# Substitutions in a minibinder against a GrpB family protein

The target was a GrpB family protein from Candidatus Saccharibacteria. Its site combined a loop bearing hydrophobic side chains, neighbouring strands, and helices carrying lysines and arginines.

Target sequence: MPVAIKKSRKDMAAVFTRVKNKLAPVLADGSQIHHVGSTAVLGLYGKNILDILVSAKDNKHMNELRDKLVAIGYFPSLNPSSRQDYIFLASRQEETGEGDIHIHLAVANTGTHDDFLIIRDYLRSHNDEADQYSSIKYQYAKQANYDRSAYKKLKAAYVDKLLQRARQWKNGG

Starting binder, 79 residues: MEELRRIYEKYKKSGKLDEVDPLAYLRFIDYAKKNGLKVEDDNLVSVAYSWARAQGLSRDEAEGIAGMALYVYEEEDEF

Co-folded model of the target and the binder:
């Protein structure tokens, strides 16, 4: 499937609120639900898929939340043992009624968990970085001839450097 | 091989994954983790389908499991 890079929809904050309201009673105590990813940064280009970070207290709680999400139509990825504090889940427009949704289920205070929040906050605070990232995504999709795997490889190197700048900002601010 | 290609095209174009039992899908995920399944495009569909058939799931159910596994694999991205 070719990758398509577009400006984030203006209504994604409202979509997030509606989805959060459906998730919160199922996930219950001890979890936090955050809007993350490109749709959480106004005007940032991306795939226009809603990204949600769900914070778990520990690995046991993460697996309990996974099972609850599965029961309501979210499907976990094959997450090899090399990443034991994070689970990716996806659901589609047909199941959600709110478009395709990605859930990033992660143990709080881990690097993967915190990186979602740090990069979001950094891009919200730095319009020049958000604009550059949008431009780079568009260019990498073209350079990859819209091949999803090649696009991900090109983007990964840029994202690593972006995360380094974001973490530096967080520590200095 | 042709059947697996048909599954790829069916679920990439169709929104018809409402027949996927999420608990059966979760059992496949746990099986794959326990057995250290390498996640690669060229074998994921066949392994998921074969596992589901071995569990006694119908052809349609096994196609659903395999199609959803491919969908989630292709969707996974962090930033």

Binder helix 2 initially lay against target Val70, Phe75, Pro76 and Leu78. Helix 4 crossed target Phe88 and Ala90, and its acidic end reached target Lys47, Lys152 and Lys155.

All structures and outcomes here were predicted, not measured. Each trial was compared with the parent, the best design up to that point. Residues belong to the binder unless marked as the target's.

## 1. Val72→Asn/Asp77→Glu

Val72→Asn/Asp77→Glu weakened the modelled interaction and was dropped. In helix 4, Val72 had nestled among target Phe75, Ser77, Phe88 and Ala90. Asparagine hydrogen-bonded to the target backbone but gave up most of that packing. Glu77 preserved the salt bridges to target Lys47 and Lys155, so lost hydrophobic contact at position 72 seemed the likelier cause.

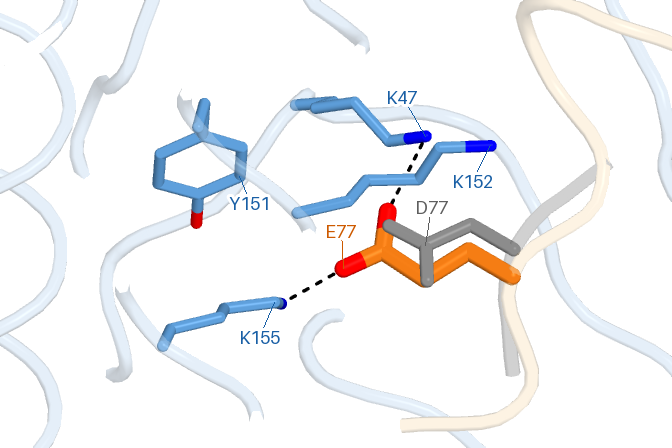
Asp77→Glu (old side chain gray, new orange) with target Lys47, Tyr151, Lys152 and Lys155 (blue). The close-ups each come from a single predicted structure, whose polar contacts are dashed; a bond that most other predictions lack is treated as absent in the text.

## 2. Leu26→Val/Asp30→Trp

Leu26→Val/Asp30→Trp was predicted to be very harmful and was discarded. In helix 2, Leu26 had covered target Val70, while Asp30 paired with target Arg66. The variant could not be placed reliably, perhaps because it both shortened a hydrophobic side chain and replaced a salt bridge with a bulky ring.

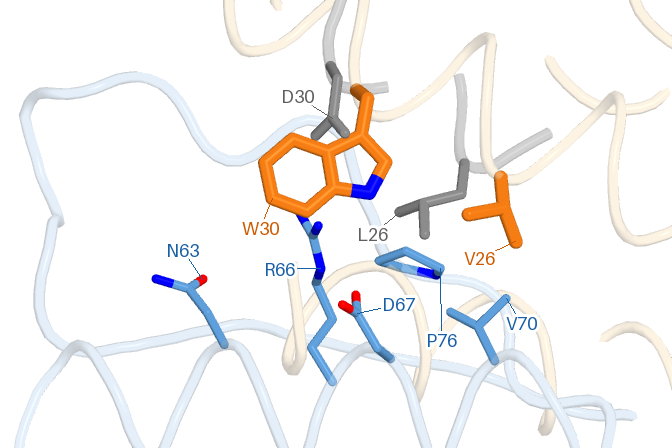
Leu26→Val/Asp30→Trp overlaid on the parent's pose, near target Arg66, Val70 and Pro76.

## 3. Glu78→Arg/Phe79→Tyr

With Glu78→Arg/Phe79→Tyr, the modelled interaction became much weaker, and the parent stayed. Glu78 had formed a salt bridge with target Arg83, and the terminal Phe79 had lain against hydrophobic target residues including Phe116, Ile119 and Val159. No dependable arrangement emerged. Reversing a charge beside basic target residues was one plausible cause.

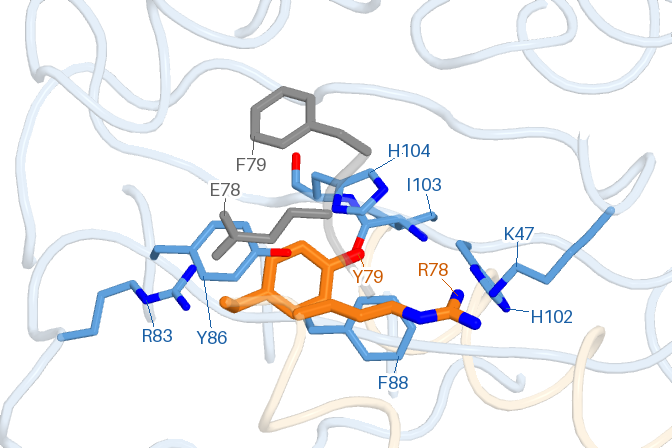
Glu78→Arg/Phe79→Tyr overlaid on the parent's pose, near target Lys47, Arg83, Phe88 and His102.

## 4. Lys33→Arg/Phe79→Gln

Lys33→Arg/Phe79→Gln strengthened the modelled interaction, and this variant became the parent. Like the lysine, Arg33 in helix 2 sat near positively charged target Arg66, but it also hydrogen-bonded to the backbone of target Ser77 and Leu78. Gln79 lost the phenylalanine's contacts and found no stable partner. The binder shifted, and loop residues Val39 and Glu40 gained hydrogen bonds to target Asn79. This closer hold on the target loop may have outweighed the losses, though neither substitution was tested alone.

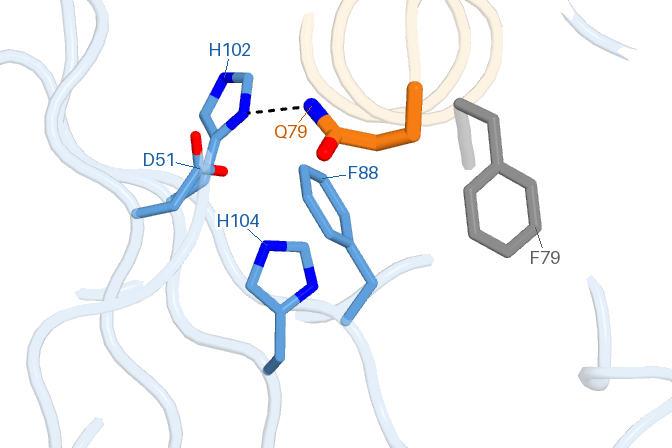
Phe79→Gln near target Asp51, Phe88, His102 and His104, with the old binder overlaid on the new pose.

## 5. Tyr71→Asp/Glu75→Ile

The helix 4 pair Tyr71→Asp/Glu75→Ile was predicted to do considerable harm and was not kept. Tyr71 had leaned on target Arg92 and hydrogen-bonded to target Asp100, while Glu75 met target Phe88 and His102. The binder adopted another orientation, with Asp71 grazing target Asn79 and the Ile75 backbone bonding to target Lys47. Losing the original side-chain hydrogen bonds may have unseated the helix.

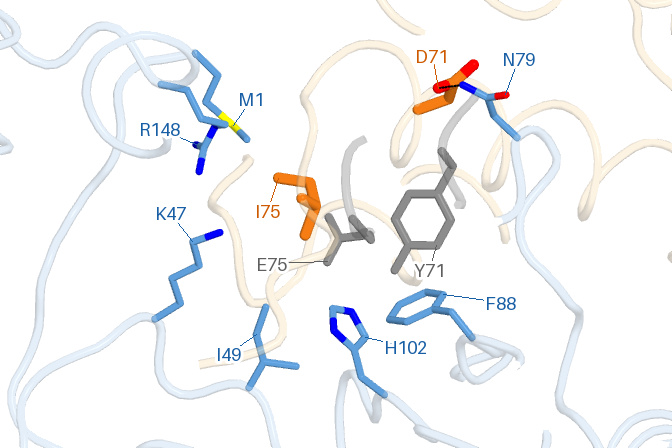
Tyr71→Asp/Glu75→Ile with target Lys47, Asn79, Phe88 and His102.

## 6. Leu26→Tyr/Glu75→Arg

Leu26→Tyr/Glu75→Arg was predicted to be harmless but no improvement, so the parent remained. Tyr26 kept the contact with target Val70 and added hydrogen bonds to target Arg66 and Asp67, while Asp30 lost its salt bridge. Arg75 lay against target Phe88 and His102 without the glutamate's hydrogen bond. Gains and losses apparently cancelled.

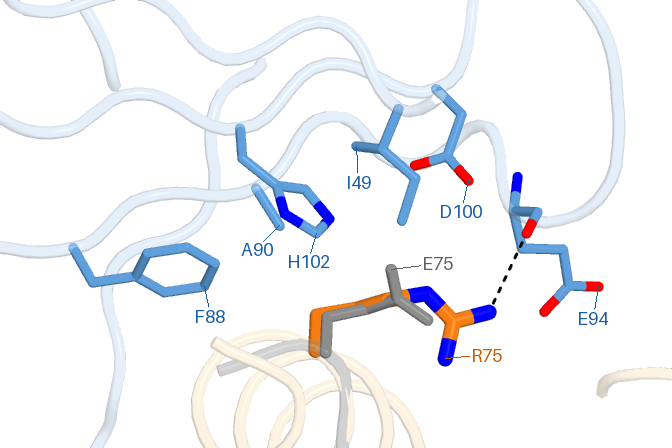
Glu75→Arg with target Phe88, Ala90, Asp100 and His102.

## 7. Arg33→Val/Met68→Gln

The modelled interaction weakened sharply with Arg33→Val/Met68→Gln, which was dropped. Valine, short and unable to donate side-chain hydrogen bonds, only brushed target Leu78, and the bonds from Val39 and Glu40 to target Asn79 disappeared too. Gln68 in helix 4 still met target Phe75 as methionine had, suggesting that losing the arginine's bonds to the target backbone mattered more.

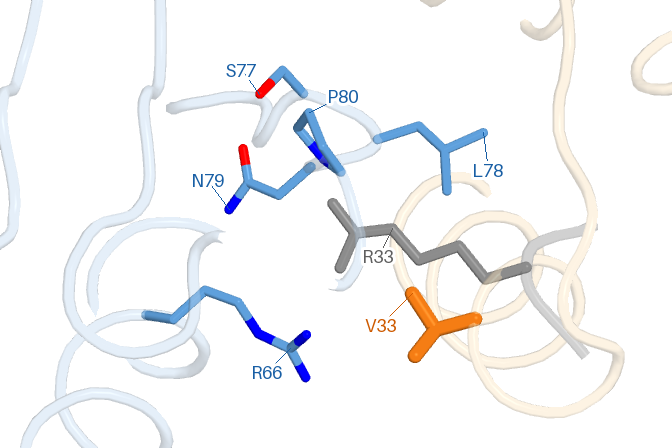
Arg33→Val with target Arg66, Ser77, Leu78 and Asn79.

## 8. Asp60→Glu/Glu78→Phe

Asp60→Glu/Glu78→Phe was predicted to be severely harmful and was set aside. Asp60 in helix 4 had made no lasting target contact, and Glu78 only skimmed target Lys152 and Lys155 in this parent. The variant had no reliable placement. Removing an acid near lysines may have contributed, but these faint contacts did not explain so large a loss.

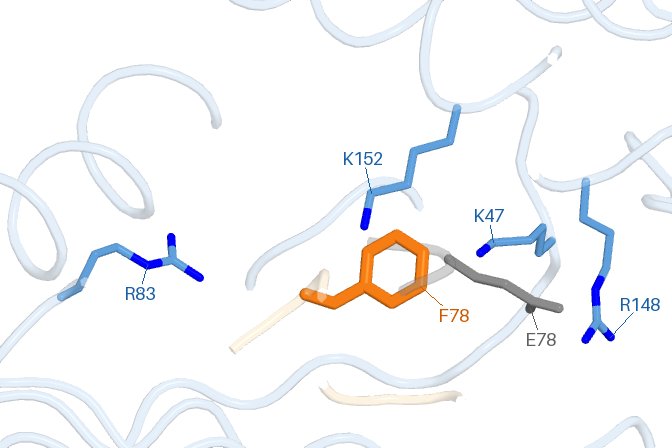
Glu78→Phe overlaid on the parent's pose, near target Lys47, Arg83, Arg148 and Lys152.

## 9. Leu23→Glu/Asp30→Gln

Leu23→Glu/Asp30→Gln left the modelled interaction far weaker, so the parent was retained. Leu23 in helix 2 had lightly touched target Val70, and Asp30 had paired with target Arg66. The binder docked differently, with neither new residue engaged. Neutralizing the salt bridge and adding charge beside a hydrophobic patch could both have contributed.

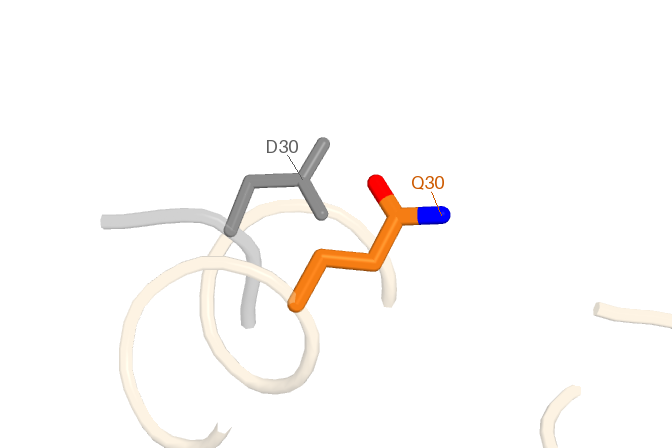
Asp30→Gln, with the old binder overlaid on the new pose and no target residue near enough to draw.

## 10. Met68→Pro/Asp77→Leu

Substantial harm was predicted for Met68→Pro/Asp77→Leu, and it was discarded. In a changed binding arrangement, Pro68 retained little of the methionine's contact with target Phe75, and Leu77 lost the aspartate's salt bridge to target Lys152. Proline lacks a backbone amide hydrogen, so it may also have disturbed helix 4.

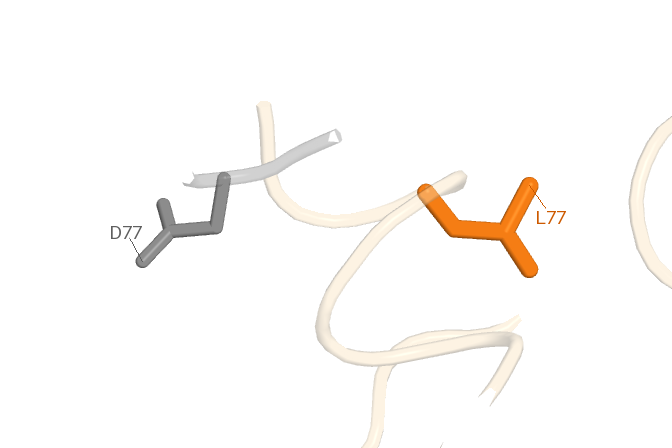
Asp77→Leu, with the old binder overlaid on the new pose and no target residue within drawing range.

## 11. Lys12→Arg/Asp77→Glu

After Lys12→Arg/Asp77→Glu, the modelled interaction was essentially unchanged, and the parent stood. Lys12 in helix 1 had grazed target Met1, whereas arginine sat near the like charge of target Arg92. Position 77 exchanged its salt bridge to target Lys152 for a backbone hydrogen bond, and Gln79 gained a bond to target His104, possibly compensating.

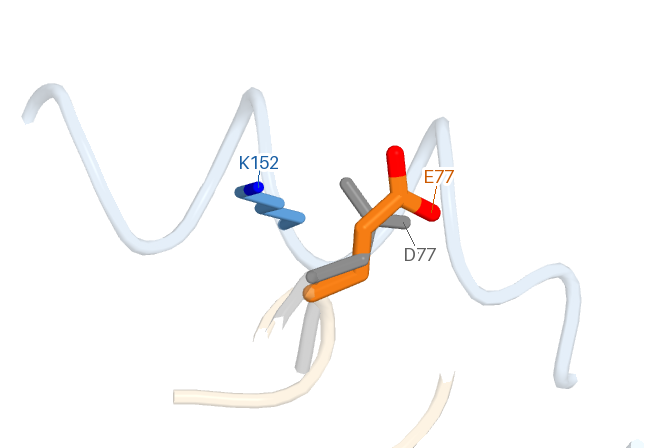
Asp77→Glu with target Lys152.

## 12. Leu37→Phe/Val72→Phe

Leu37→Phe/Val72→Phe greatly weakened the modelled interaction and was not carried forward. Loop position 37 remained at the fringe of target Leu78. Phe72 kept the valine's partners and added target Pro76, but Tyr25 lost its hydrogen bond to that proline's backbone, and Asp30 its salt bridge. The larger ring may have crowded the site and loosened helix 2.

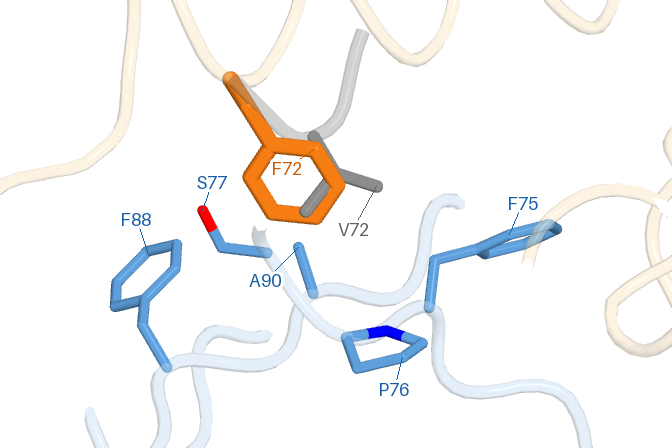
Val72→Phe with target Phe75, Pro76, Ser77, Phe88 and Ala90.

## 13. Glu75→Trp/Glu78→Lys

Glu75→Trp/Glu78→Lys was predicted to be highly harmful and was dropped. The binder sat differently: Trp75 abandoned target Phe88 and His102, and position 78 moved from the target lysines to a marginal contact with target Asn79. Excess bulk at 75 and reversed charge at 78 were both plausible causes.

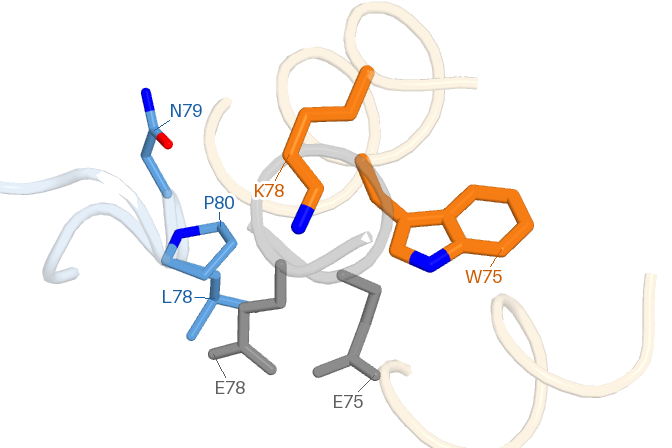
Glu75→Trp/Glu78→Lys near target Leu78, Asn79 and Pro80, with the old binder overlaid on the new pose.

## 14. Asp18→Asn/Glu75→Gln

Asp18→Asn/Glu75→Gln was predicted to be helpful, and the variant became the parent. Loop residue 18 traded a salt bridge with target Arg92 for a backbone hydrogen bond. Gln75 kept the hydrogen bond to target His102 and extended its packing from target Phe88 to Ala90 and His102, while Gln79 bonded to target His104. The neutral amide at 75 probably relieved repulsion from target Asp100, although its effect was not isolated.

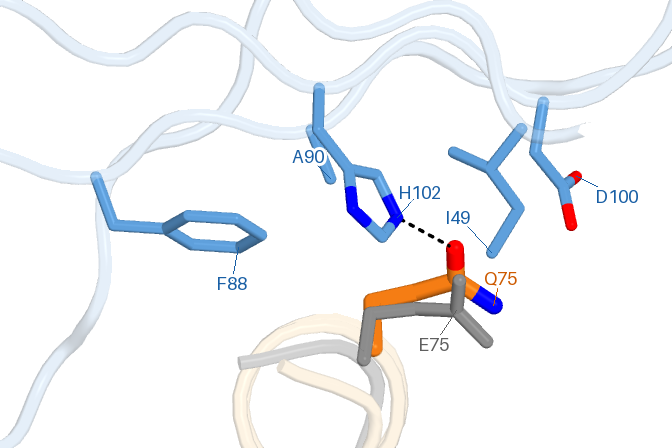
Glu75→Gln with target Ile49, Phe88, Ala90, Asp100 and His102.

## 15. Tyr25→Trp/Val39→Leu

With Tyr25→Trp/Val39→Leu, the modelled interaction got much weaker, and the parent was kept. Trp25 retained target Phe75 and the hydrogen bond to target Pro76, but its packing moved from that proline to target Leu78. Leu39 kept its backbone bond but lost the valine's fit against target Leu78 and Asn79. The binder shifted, shedding bonds to target Arg92 and Arg66, perhaps because the larger side chains fitted poorly around the loop.

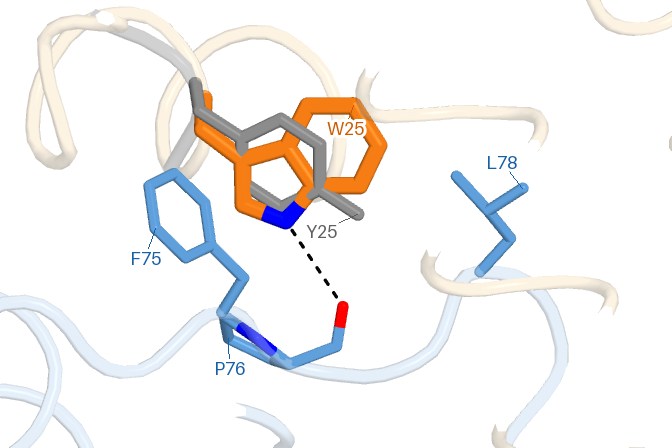
Tyr25→Trp with target Phe75, Pro76 and Leu78.

## The final design and the target's preferences

The best design came from trial 14 and carried Asp18→Asn/Lys33→Arg/Glu75→Gln/Phe79→Gln. Its modelled interaction was far stronger than the starting binder's, and its interface was predicted with confidence.

Final sequence: MEELRRIYEKYKKSGKLNEVDPLAYLRFIDYARKNGLKVEDDNLVSVAYSWARAQGLSRDEAEGIAGMALYVYEQEDEQ

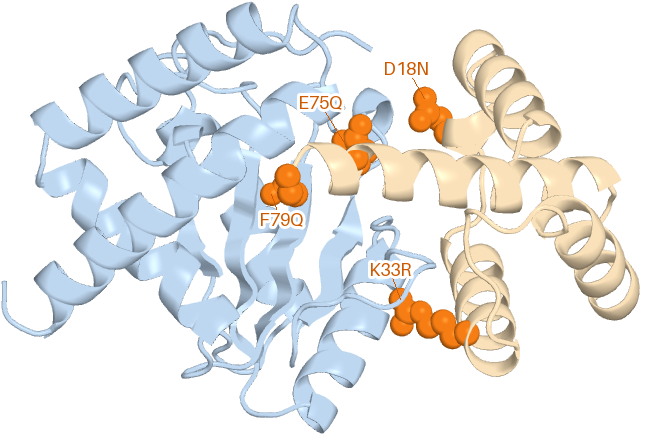
The final complex, with the target pale blue, the binder pale orange and side chains differing from the start as orange spheres.

The predictions favored close hydrophobic cover of target Val70, Phe75 and Leu78, supplied by residues including Pro22, Tyr25, Leu26, Ile29, Val39, Met68 and a compact Val72. Around this patch, they favored side chains that donated hydrogen bonds to the target loop's backbone, as Tyr25 and Arg33 did. Glutamines at 75 and 79 suited target Phe88, His102 and His104, while acids at 30, 77 and 78 complemented target Arg66, Lys152 and Arg148, respectively.

Because substitutions came in pairs, lessons about single positions remained inferences. The predictions favored avoiding extra bulk at 25, 39 and 72, a polar residue at 72, a short hydrophobic residue at 33, hydrophobic replacements at 75, proline within helix 4, and loss of the acids at 30, 77 and 78.